The target was an RNA polymerase sigma-70 factor from Sphingobacterium, possibly a single domain of it.

Target sequence: MKEQDLLLTLRRDTVKAFEQAYDAYSEKLLYYIYSKTGDKKRSEDILQEVFIDFWSKLDRIDTSIYGYLFNSTKYQILNYYRSEKVKEKYLIHLSNFLQDINSITPQKYLEAKEIMEQIEALVAQLPPQCRKVFTMSRFEHKSNDEIAEELQISKRTVENYITKSLAFIREHNISIYLVISYLIDREP

Starting binder, a 94-residue minibinder: SRKNLPKITEEELKALIDKTFKILKEKVRALQKGEKLTPKEFAQLGKMIDYAANHIRIMKPKSPEFAKYLKERFVILTALRIYFDLVELEQAAQ

Modelled complex:
């Protein structure tokens, strides 16, 4: 099924478009979800949530049905990993991705970039001073001494801002997002 | 900013990056096996990442191919910098 044919059907007959998208993509998405969760029942539940969301948003999709479904799938897998029952594995999944760093591929570069975008979105919510210091330290790789000198604040204040920023990022489950984002980007 | 970093060749920078990633990979593997790192060890990893990343920032690559290689490595180093921070926080919470 060509993507353009699906988009044309969507504008003419939403029930038919839903059925065609399900037939075309559900097995591929389910396999991808199962490769990330290892749990057949949970993967079926996640797939169901993906298509429920798709149904509710059919008239808002204007570019890529598979792109929308895949992004929704990634979001639902992230929600799965946010649960306490898989919390202990997030470091292992991120670590598995990072073990292959020496054989960096375009896919692994995109995985790291996506994680950084998610972190940047959280950083944007920090108070201005925390945001400035964290950006200088972690994105610009400046030392605490360099930051203290440039901003005319103490090194202890720089350390406090970084600690507060990391605590905020952790409290919003970004560590789970790091693991799950890497896991999701291993498949199209 | 004038960092007083020694100027190095592209070959030397590539060697620095390879050495840095070898060490980072070994530490990731240790963490996967359940080993814990001390705050001092986490700080050392951060300094190692920052040193390599700063050399990448000041390098003026001679070819588009090397520029792409450096950009890819810089993104991954930045992600690893934050990864070790979050692992350290998770360790302390246990």
């Amino acid at each position: 099924m060509k993507e353009q044919d699906l988009l044309l059907t969507l504008r003419r007959d939403t029930v038919k478009a839903f059925e065609q998208a399900y037939d075309a993509y559900s097995e591929k998405l389910l396999y991808y979800i199962y490769s990330k969760t290892g749990d057949k029942k949970r993967s079926e539940d996640i797939l169901q949530e993906v298509f429920i969301d798709f149904w509710s948003k059919l008239d808002r999709i204007d570019t890529s049905i598979y792109g929308y479904l895949f992004n929704s799938t990634k979001y639902q897998i992230l929600n799965y990993y946010r649960s306490e029952k898989v919390k202990e594995k997030y470091l292992i999944h991120l670590s598995n991705f990072l073990q292959d760093i020496n054989s960096i591929t375009p896919q692994k570069y995109l995985e790291a970039k996506e994680i950084m975008e998610q972190i940047e979105a959280l950083v944007a919510q920090l108070p201005p001073q925390c945001r400035k210091v964290f950006t200088m330290s972690r994105f610009e790789h400046k030392s605490n001494d360099e930051i203290a000198e440039e901003l005319q604040i103490s090194k202890r204040t720089v350390e406090n801002y970084i600690t507060k920023s990391l605590a905020f990022i952790r409290e919003h489950n970004i560590s789970i997002y790091l693991v799950i984002s890497y896991l999701i980007d291993r498949e199209p | 900013s004038r960092k007083n970093l020694p100027k190095i060749t592209e070959e030397e920078l590539k060697a620095l990056i390879d050495k840095t990633f070898k060490i980072l990979k070994e530490k990731v593997r240790a963490l996967q096996k359940g080993e814990k790192l001390t705050p001092k060890e986490f700080a050392q990893l951060g300094k190692m990442i920052d040193y390599a990343a700063n050399h990448i920032r000041i390098m003026k690559p001679k070819s588009p191919e090397f520029a792409k290689y450096l950009k890819e490595r810089f993104v991954i180093l930045t992600a690893l910098r934050i990864y070790f921070d979050l692992v350290e926080l998770e360790q302390a919470a246990q």

All structures and binding effects described here were computed, and would need confirming by experiment.

The binder sat on the target mainly through helix 3. Its V75, T78, I82 and L86 followed a largely hydrophobic strip running from target A112 and M116 past I119, F134 and F139 to I169. Its D85 and E90 formed salt bridges with target R138 and R170. Helix 2 gathered around target E140 and H141, while helix 1 rested against target Q99 and I101. Each step mutated the best design so far, called the template.

## Step 1: Q32R and A79L

With Q32R and A79L, predicted association with the target improved, and the variant became the template. In helix 3, A79 had only grazed target M116, whereas leucine reached target A112, I115, M116 and I180, plausibly filling a hydrophobic gap. In helix 1, residue 32 left target Q99 and hydrogen-bonded to target S181. Either mutation could have supplied the gain.

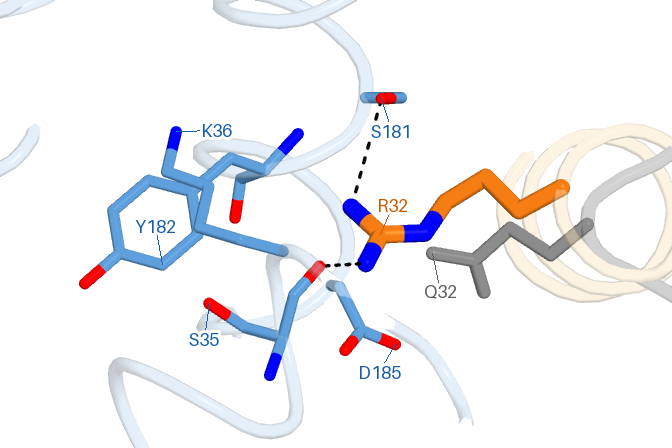
Q32R near target S181, Y182 and D185, with the old binder overlaid on the new pose (old side chain gray, new orange, target residues blue). Dashes in these pictures mark polar contacts in a single prediction; the discussion ignores those that don't recur across predictions.

## Step 2: E90D

For predicted binding, E90D was neutral, and the template stayed. The shorter acid, near the end of helix 3, kept the salt bridge with target R170 and added a hydrogen bond to target Y177. Either length of acidic side chain apparently suited this site.

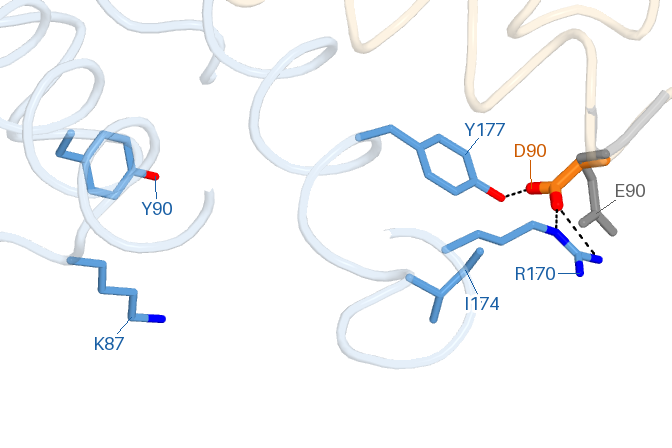
E90D beside target R170 and Y177.

## Step 3: S1H, R81Y and E90L

Once S1H, R81Y and E90L were introduced, the binder was predicted to bind far more loosely, and the variant was dropped. L90 traded the salt bridge with target R170 for contact with target L91, and the N-terminal H1 lost serine's hydrogen bond to target E146. Y81 still lay against target R138, now without a like charge. The lost polar pairings may have outweighed that relief, though no mutation was tested alone.

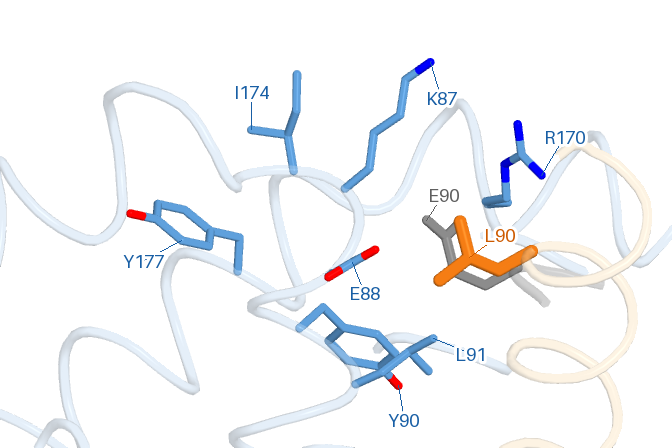
E90L among target L91, R170 and Y177.

## Step 4: R32Y and I76V

R32Y with I76V left predicted binding level, so the template stood. Tyrosine gave up the hydrogen bond to target S181 and settled against target L91 and L94. Position 76 in helix 3 touched the target only lightly with either residue. The binder repositioned, and its K25 gained hydrogen bonds to the backbone of target L98 and Q99, perhaps compensating.

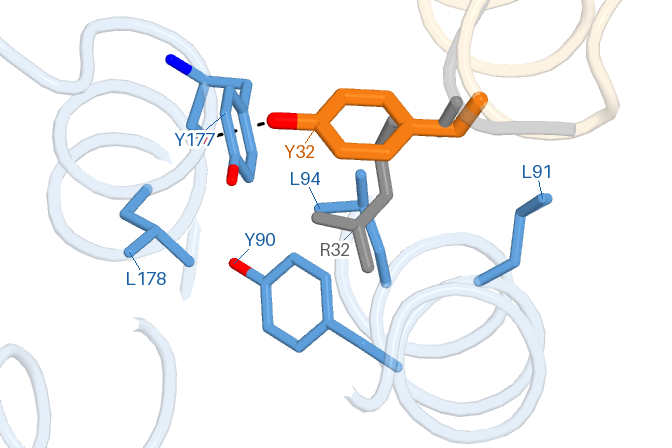
R32Y near target L91 and L94, with the old binder overlaid on the new pose.

## Step 5: R29H, D85Q and L86S

With R29H, D85Q and L86S, modelled association deteriorated, and none was kept. H29 and Q85 made hydrogen bonds where there had been salt bridges, to target D185 and R138 respectively. S86 lost leucine's packing against target I169 and R170, although its backbone hydrogen-bonded to the latter. A small polar residue probably covered this greasy patch poorly, but its share of the loss was not isolated.

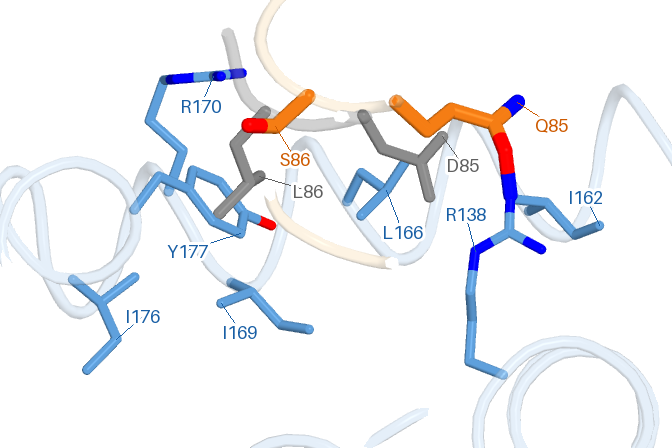
L86S and D85Q near target R138, L166, I169 and R170.

## Step 6: R32Q and R81K

The pair R32Q and R81K was detrimental to predicted binding and was set aside. Q32 lost the hold on target S181 and found no lasting partner. K81, like arginine, kept a positive charge against target R138. The clearer contact change was at 32, but the lysine could also have contributed.

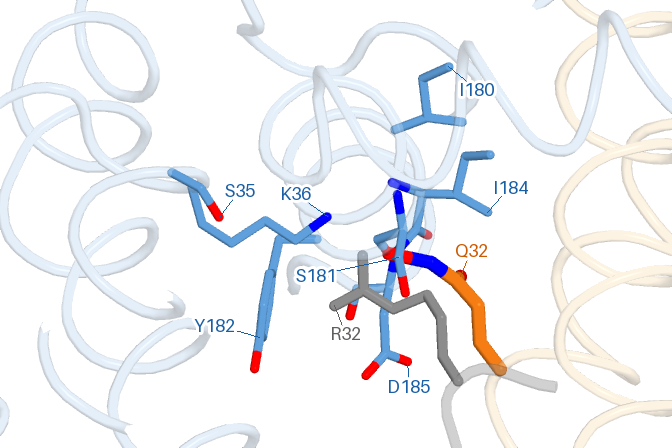
R32Q near target S181 and D185.

## Step 7: N54S, L89Y and E90V

Carrying N54S, L89Y and E90V, the binder was expected to hold the target more loosely, and the template remained. In helix 2, S54 lost the hydrogen bond to the backbone of target H141. Y89 kept contact with target R170 but left target L166, and V90 lost the salt bridge to that arginine. The binder also moved. As in step 3, removing the acid at 90 accompanied a decline.

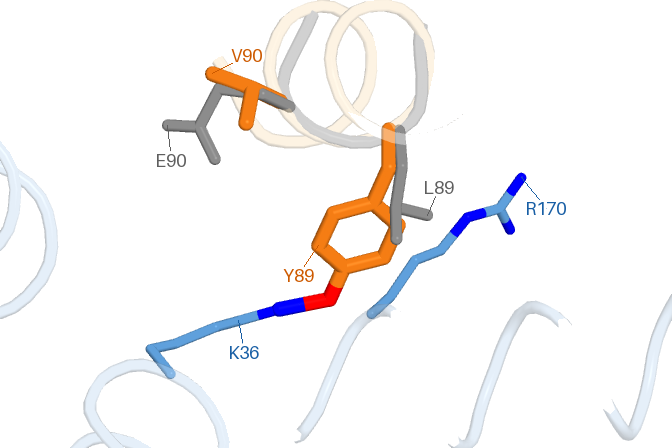
L89Y and E90V near target R170, with the old binder overlaid on the new pose.

## Step 8: R32Q and Y69F

For R32Q with Y69F, the computed direction was flat, and neither was carried forward. The binder sat differently, with Q32 skimming target Y90 and L94, and F69 of helix 3 just reaching target N102. Binder F21 and I76 gained contacts with target I101 and F97. Losing R32 was thus tolerable here, possibly because other packing made up for it.

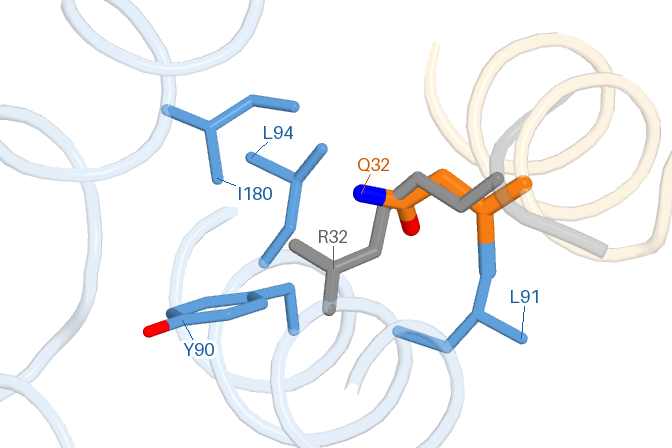
R32Q near target Y90 and L94, with the old binder overlaid on the new pose.

## Step 9: E72D and I82L

With E72D and I82L, predicted association held, leaving the template unchanged. In helix 3, D72 no longer reached target Y109, and L82 retained target I119 but lost F134 and R138. Leucine preserved the hydrophobic character, yet the contacts did not explain why these losses cost so little.

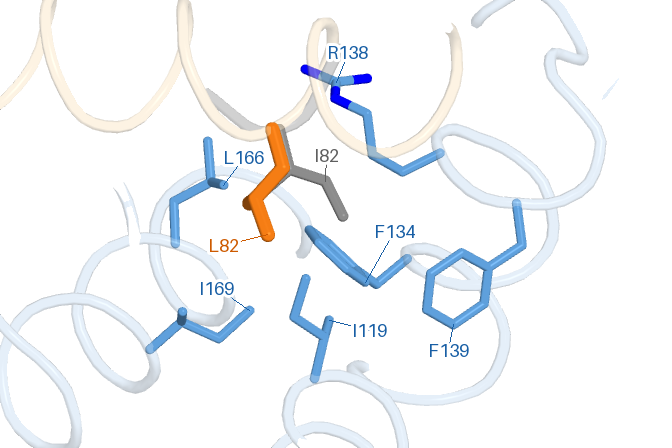
I82L among target I119, F134 and R138.

## Step 10: V75L

For predicted binding, V75L was beneficial, and it entered the template. Valine had touched target Y109 and A112. Leucine kept both and extended to target K113 and M116. As the only mutation, it could be credited with the gain, probably because its extra length buried more nonpolar surface along this target helix.

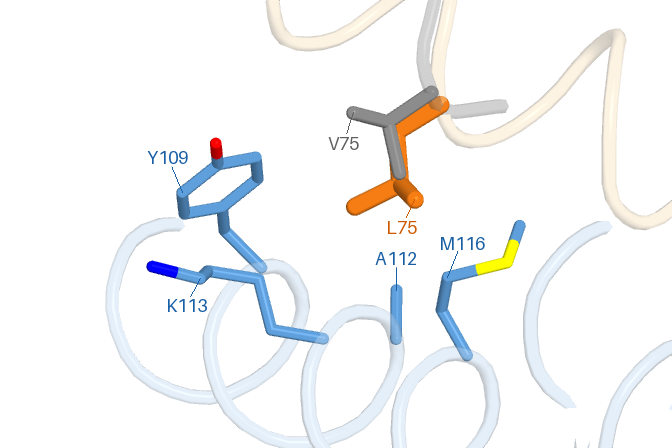
V75L against target Y109, A112, K113 and M116.

## Step 11: R32H, L75F and L80R

With R32H, L75F and L80R in place, the binder was modelled to bind less tightly, and all were discarded. H32 exchanged target S181 and a salt bridge with D185 for a hydrogen bond to target N96. F75 kept target Y109 and M116 but lost A112 and K113, suggesting that a rigid ring fitted less well than leucine. R80 left the hydrophobic target I184 and hydrogen-bonded to target N102 and the L98 backbone.

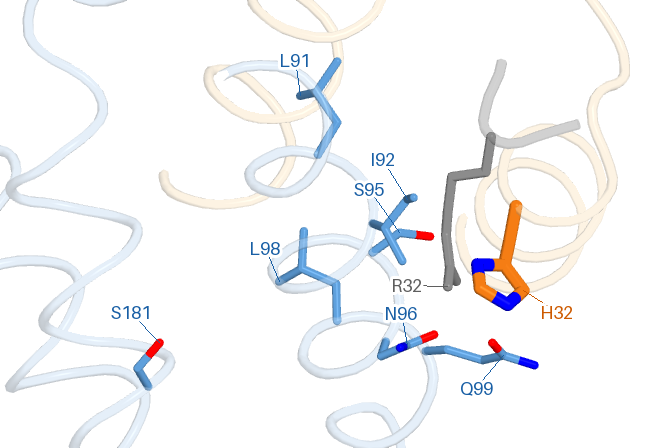
R32H near target N96 and S181.

## Step 12: D18E and Y69F

D18E with Y69F moved predicted binding in neither direction, and the template was retained. Neither position, in helices 1 and 3 respectively, engaged the target consistently before or after, which fitted the indifference to these conservative mutations.

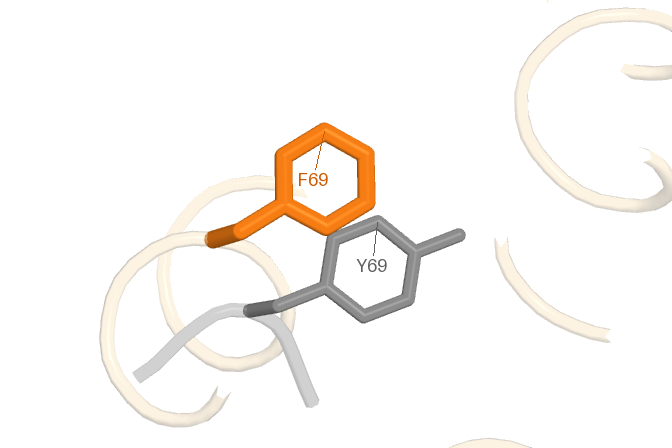
Y69F, with no target residue close enough to be drawn.

## Step 13: K14I, F21M and R57Q

With K14I, F21M and R57Q, computed association improved, giving a new template. In helix 1, I14 made a hydrophobic contact with target L98 that lysine had lacked, while residue 21 had no stable partner either way. In helix 2, Q57 hydrogen-bonded to the backbone of target E140, a residue R57 had leaned against. The binder resettled, bringing its I76 against target I184. The gain could not be assigned to one mutation.

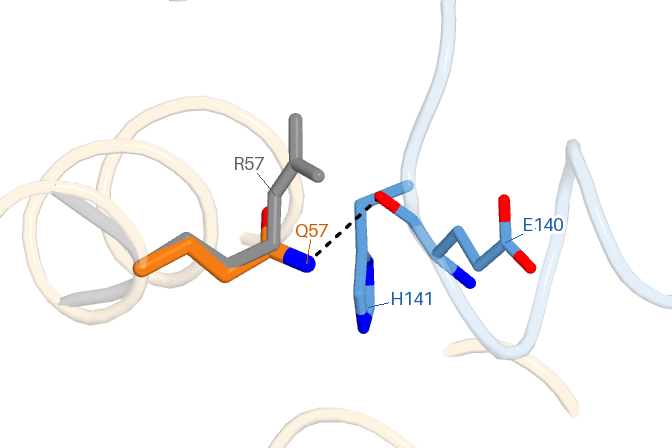
R57Q beside target E140 and H141, with the old binder overlaid on the new pose.

## Step 14: R73Q and D85P

Together, R73Q and D85P were neutral for predicted binding and were not adopted. Q73 still hydrogen-bonded to target N102 but left I104. P85 stayed against target L166 without the salt bridge to R138, so that bridge appeared dispensable here. Proline usually strains a helix, and the contacts offered no clear reason for its tolerance.

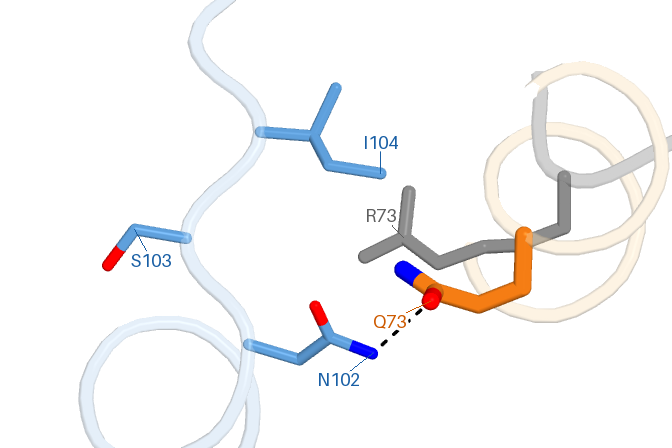
R73Q beside target N102 and I104.

## Step 15: R32Q, A53T and Y83F

After R32Q, A53T and Y83F, the predicted grip loosened, and the template stayed. R32 had engaged target S181, Y182 and D185, all of which glutamine lost. In helix 3, F83 kept target I180 but left Y177 and S181. T53 in helix 2 added a hydrogen bond to target H141. The binder changed position, and the losses around target S181 probably outweighed that bond.

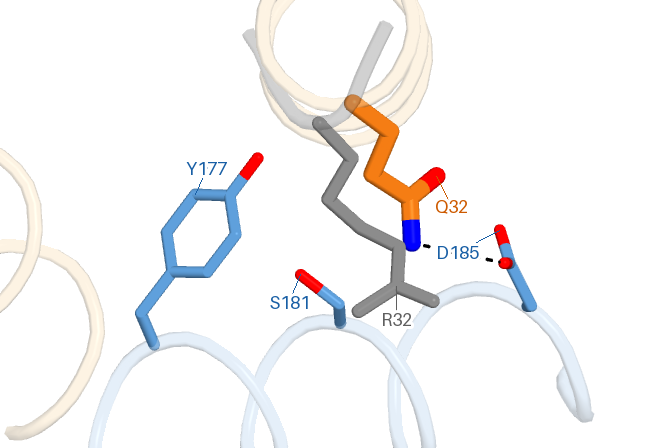
R32Q near target S181 and D185, with the old binder overlaid on the new pose.

## Step 16: R2K and K25R

For R2K with K25R, the predicted trend was level, and neither was kept. K2 eased away from the like-charged target K142, while R25 in helix 1 came near target K108. These peripheral mutations seemed to exchange one repulsion for another.

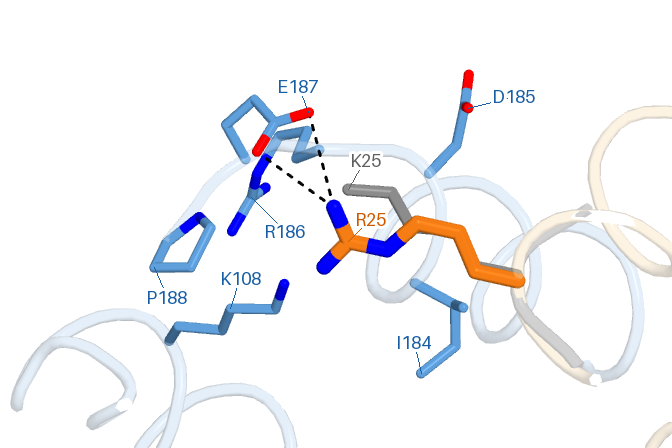
K25R near target K108 and I184.

## Step 17: D50T, E72N and L79A

With D50T, E72N and L79A, predicted association deteriorated sharply, and the variant was rejected. A79 touched target I180 but gave up A112, I115 and M116, presumably reopening the gap filled in step 1. T50 in helix 2 lost the hydrogen bond to target H141, and N72 lost target I104 and Y109. Since E72D had been tolerated, positions 79 and 50 were the likelier causes.

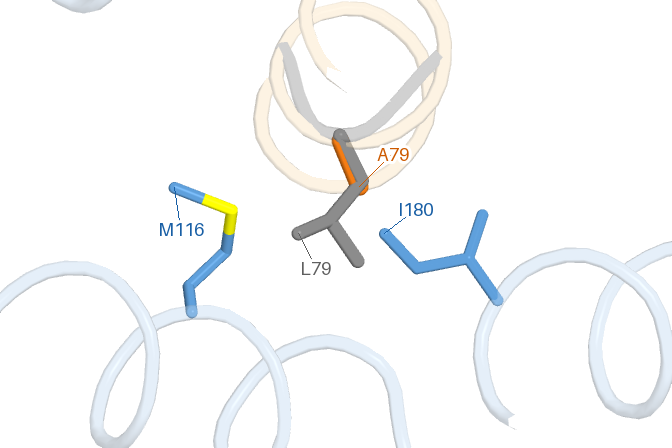
L79A near target M116 and I180.

## Step 18: R32Q and A53I

R32Q with A53I was detrimental to modelled binding, so the template stood. Q32 hydrogen-bonded to target S181 and D185 but could not form arginine's salt bridge. I53 still lay against target H141, while binder D50 and N54 lost their hydrogen bonds to that residue, suggesting crowding. The two effects were not separated.

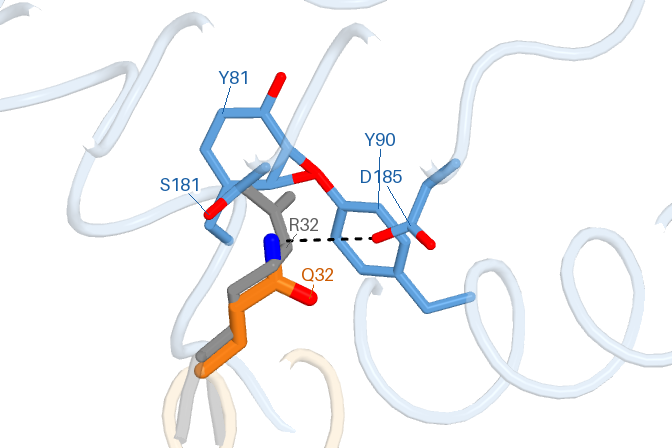
R32Q beside target S181 and D185.

## What the target wants

The best design was the step 13 template, carrying K14I, F21M, Q32R, R57Q, V75L and A79L. It was predicted to bind far better than the start, with a confidently modelled interface.

Final sequence: SRKNLPKITEEELIALIDKTMKILKEKVRALRKGEKLTPKEFAQLGKMIDYAANHIQIMKPKSPEFAKYLKERFLILTLLRIYFDLVELEQAAQ

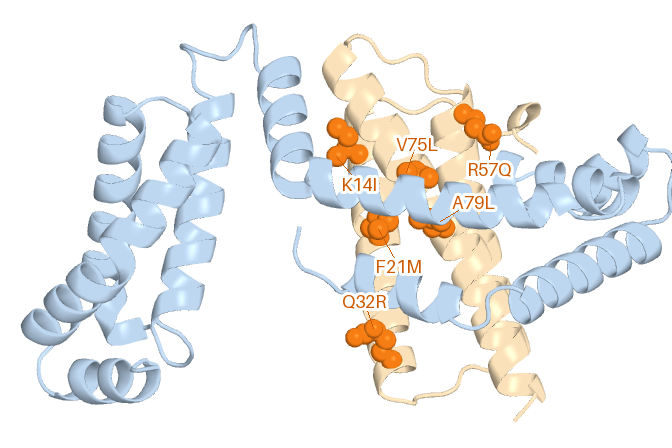
The final complex, with the target pale blue, the binder pale orange and side chains that differ from the start as orange spheres.

The predictions favored aliphatic side chains along binder helix 3: leucine at 75 and 79 against the target surface around A112 and M116, isoleucine or leucine at 82 against target I119, and leucine at 86 against target I169. Only V75L was shown to help on its own.

Around that core, they favored an acid at binder 90 for target R170, and a small A53 with D50 and N54 free to hydrogen-bond to target H141. Arginine at binder 32 suited target S181 and D185, although two variants held level without it. The best design also placed I14 against target L98 and Q57 against the backbone of target E140.

The mutations to avoid, each seen only alongside others, were alanine at binder 79, serine at 86, phenylalanine at 75, hydrophobic residues at 90, larger residues at 53, and replacements at 50 or 54 that gave up their hydrogen bonds. Conservative mutations at binder 2, 18, 25 and 69 brought no predicted benefit.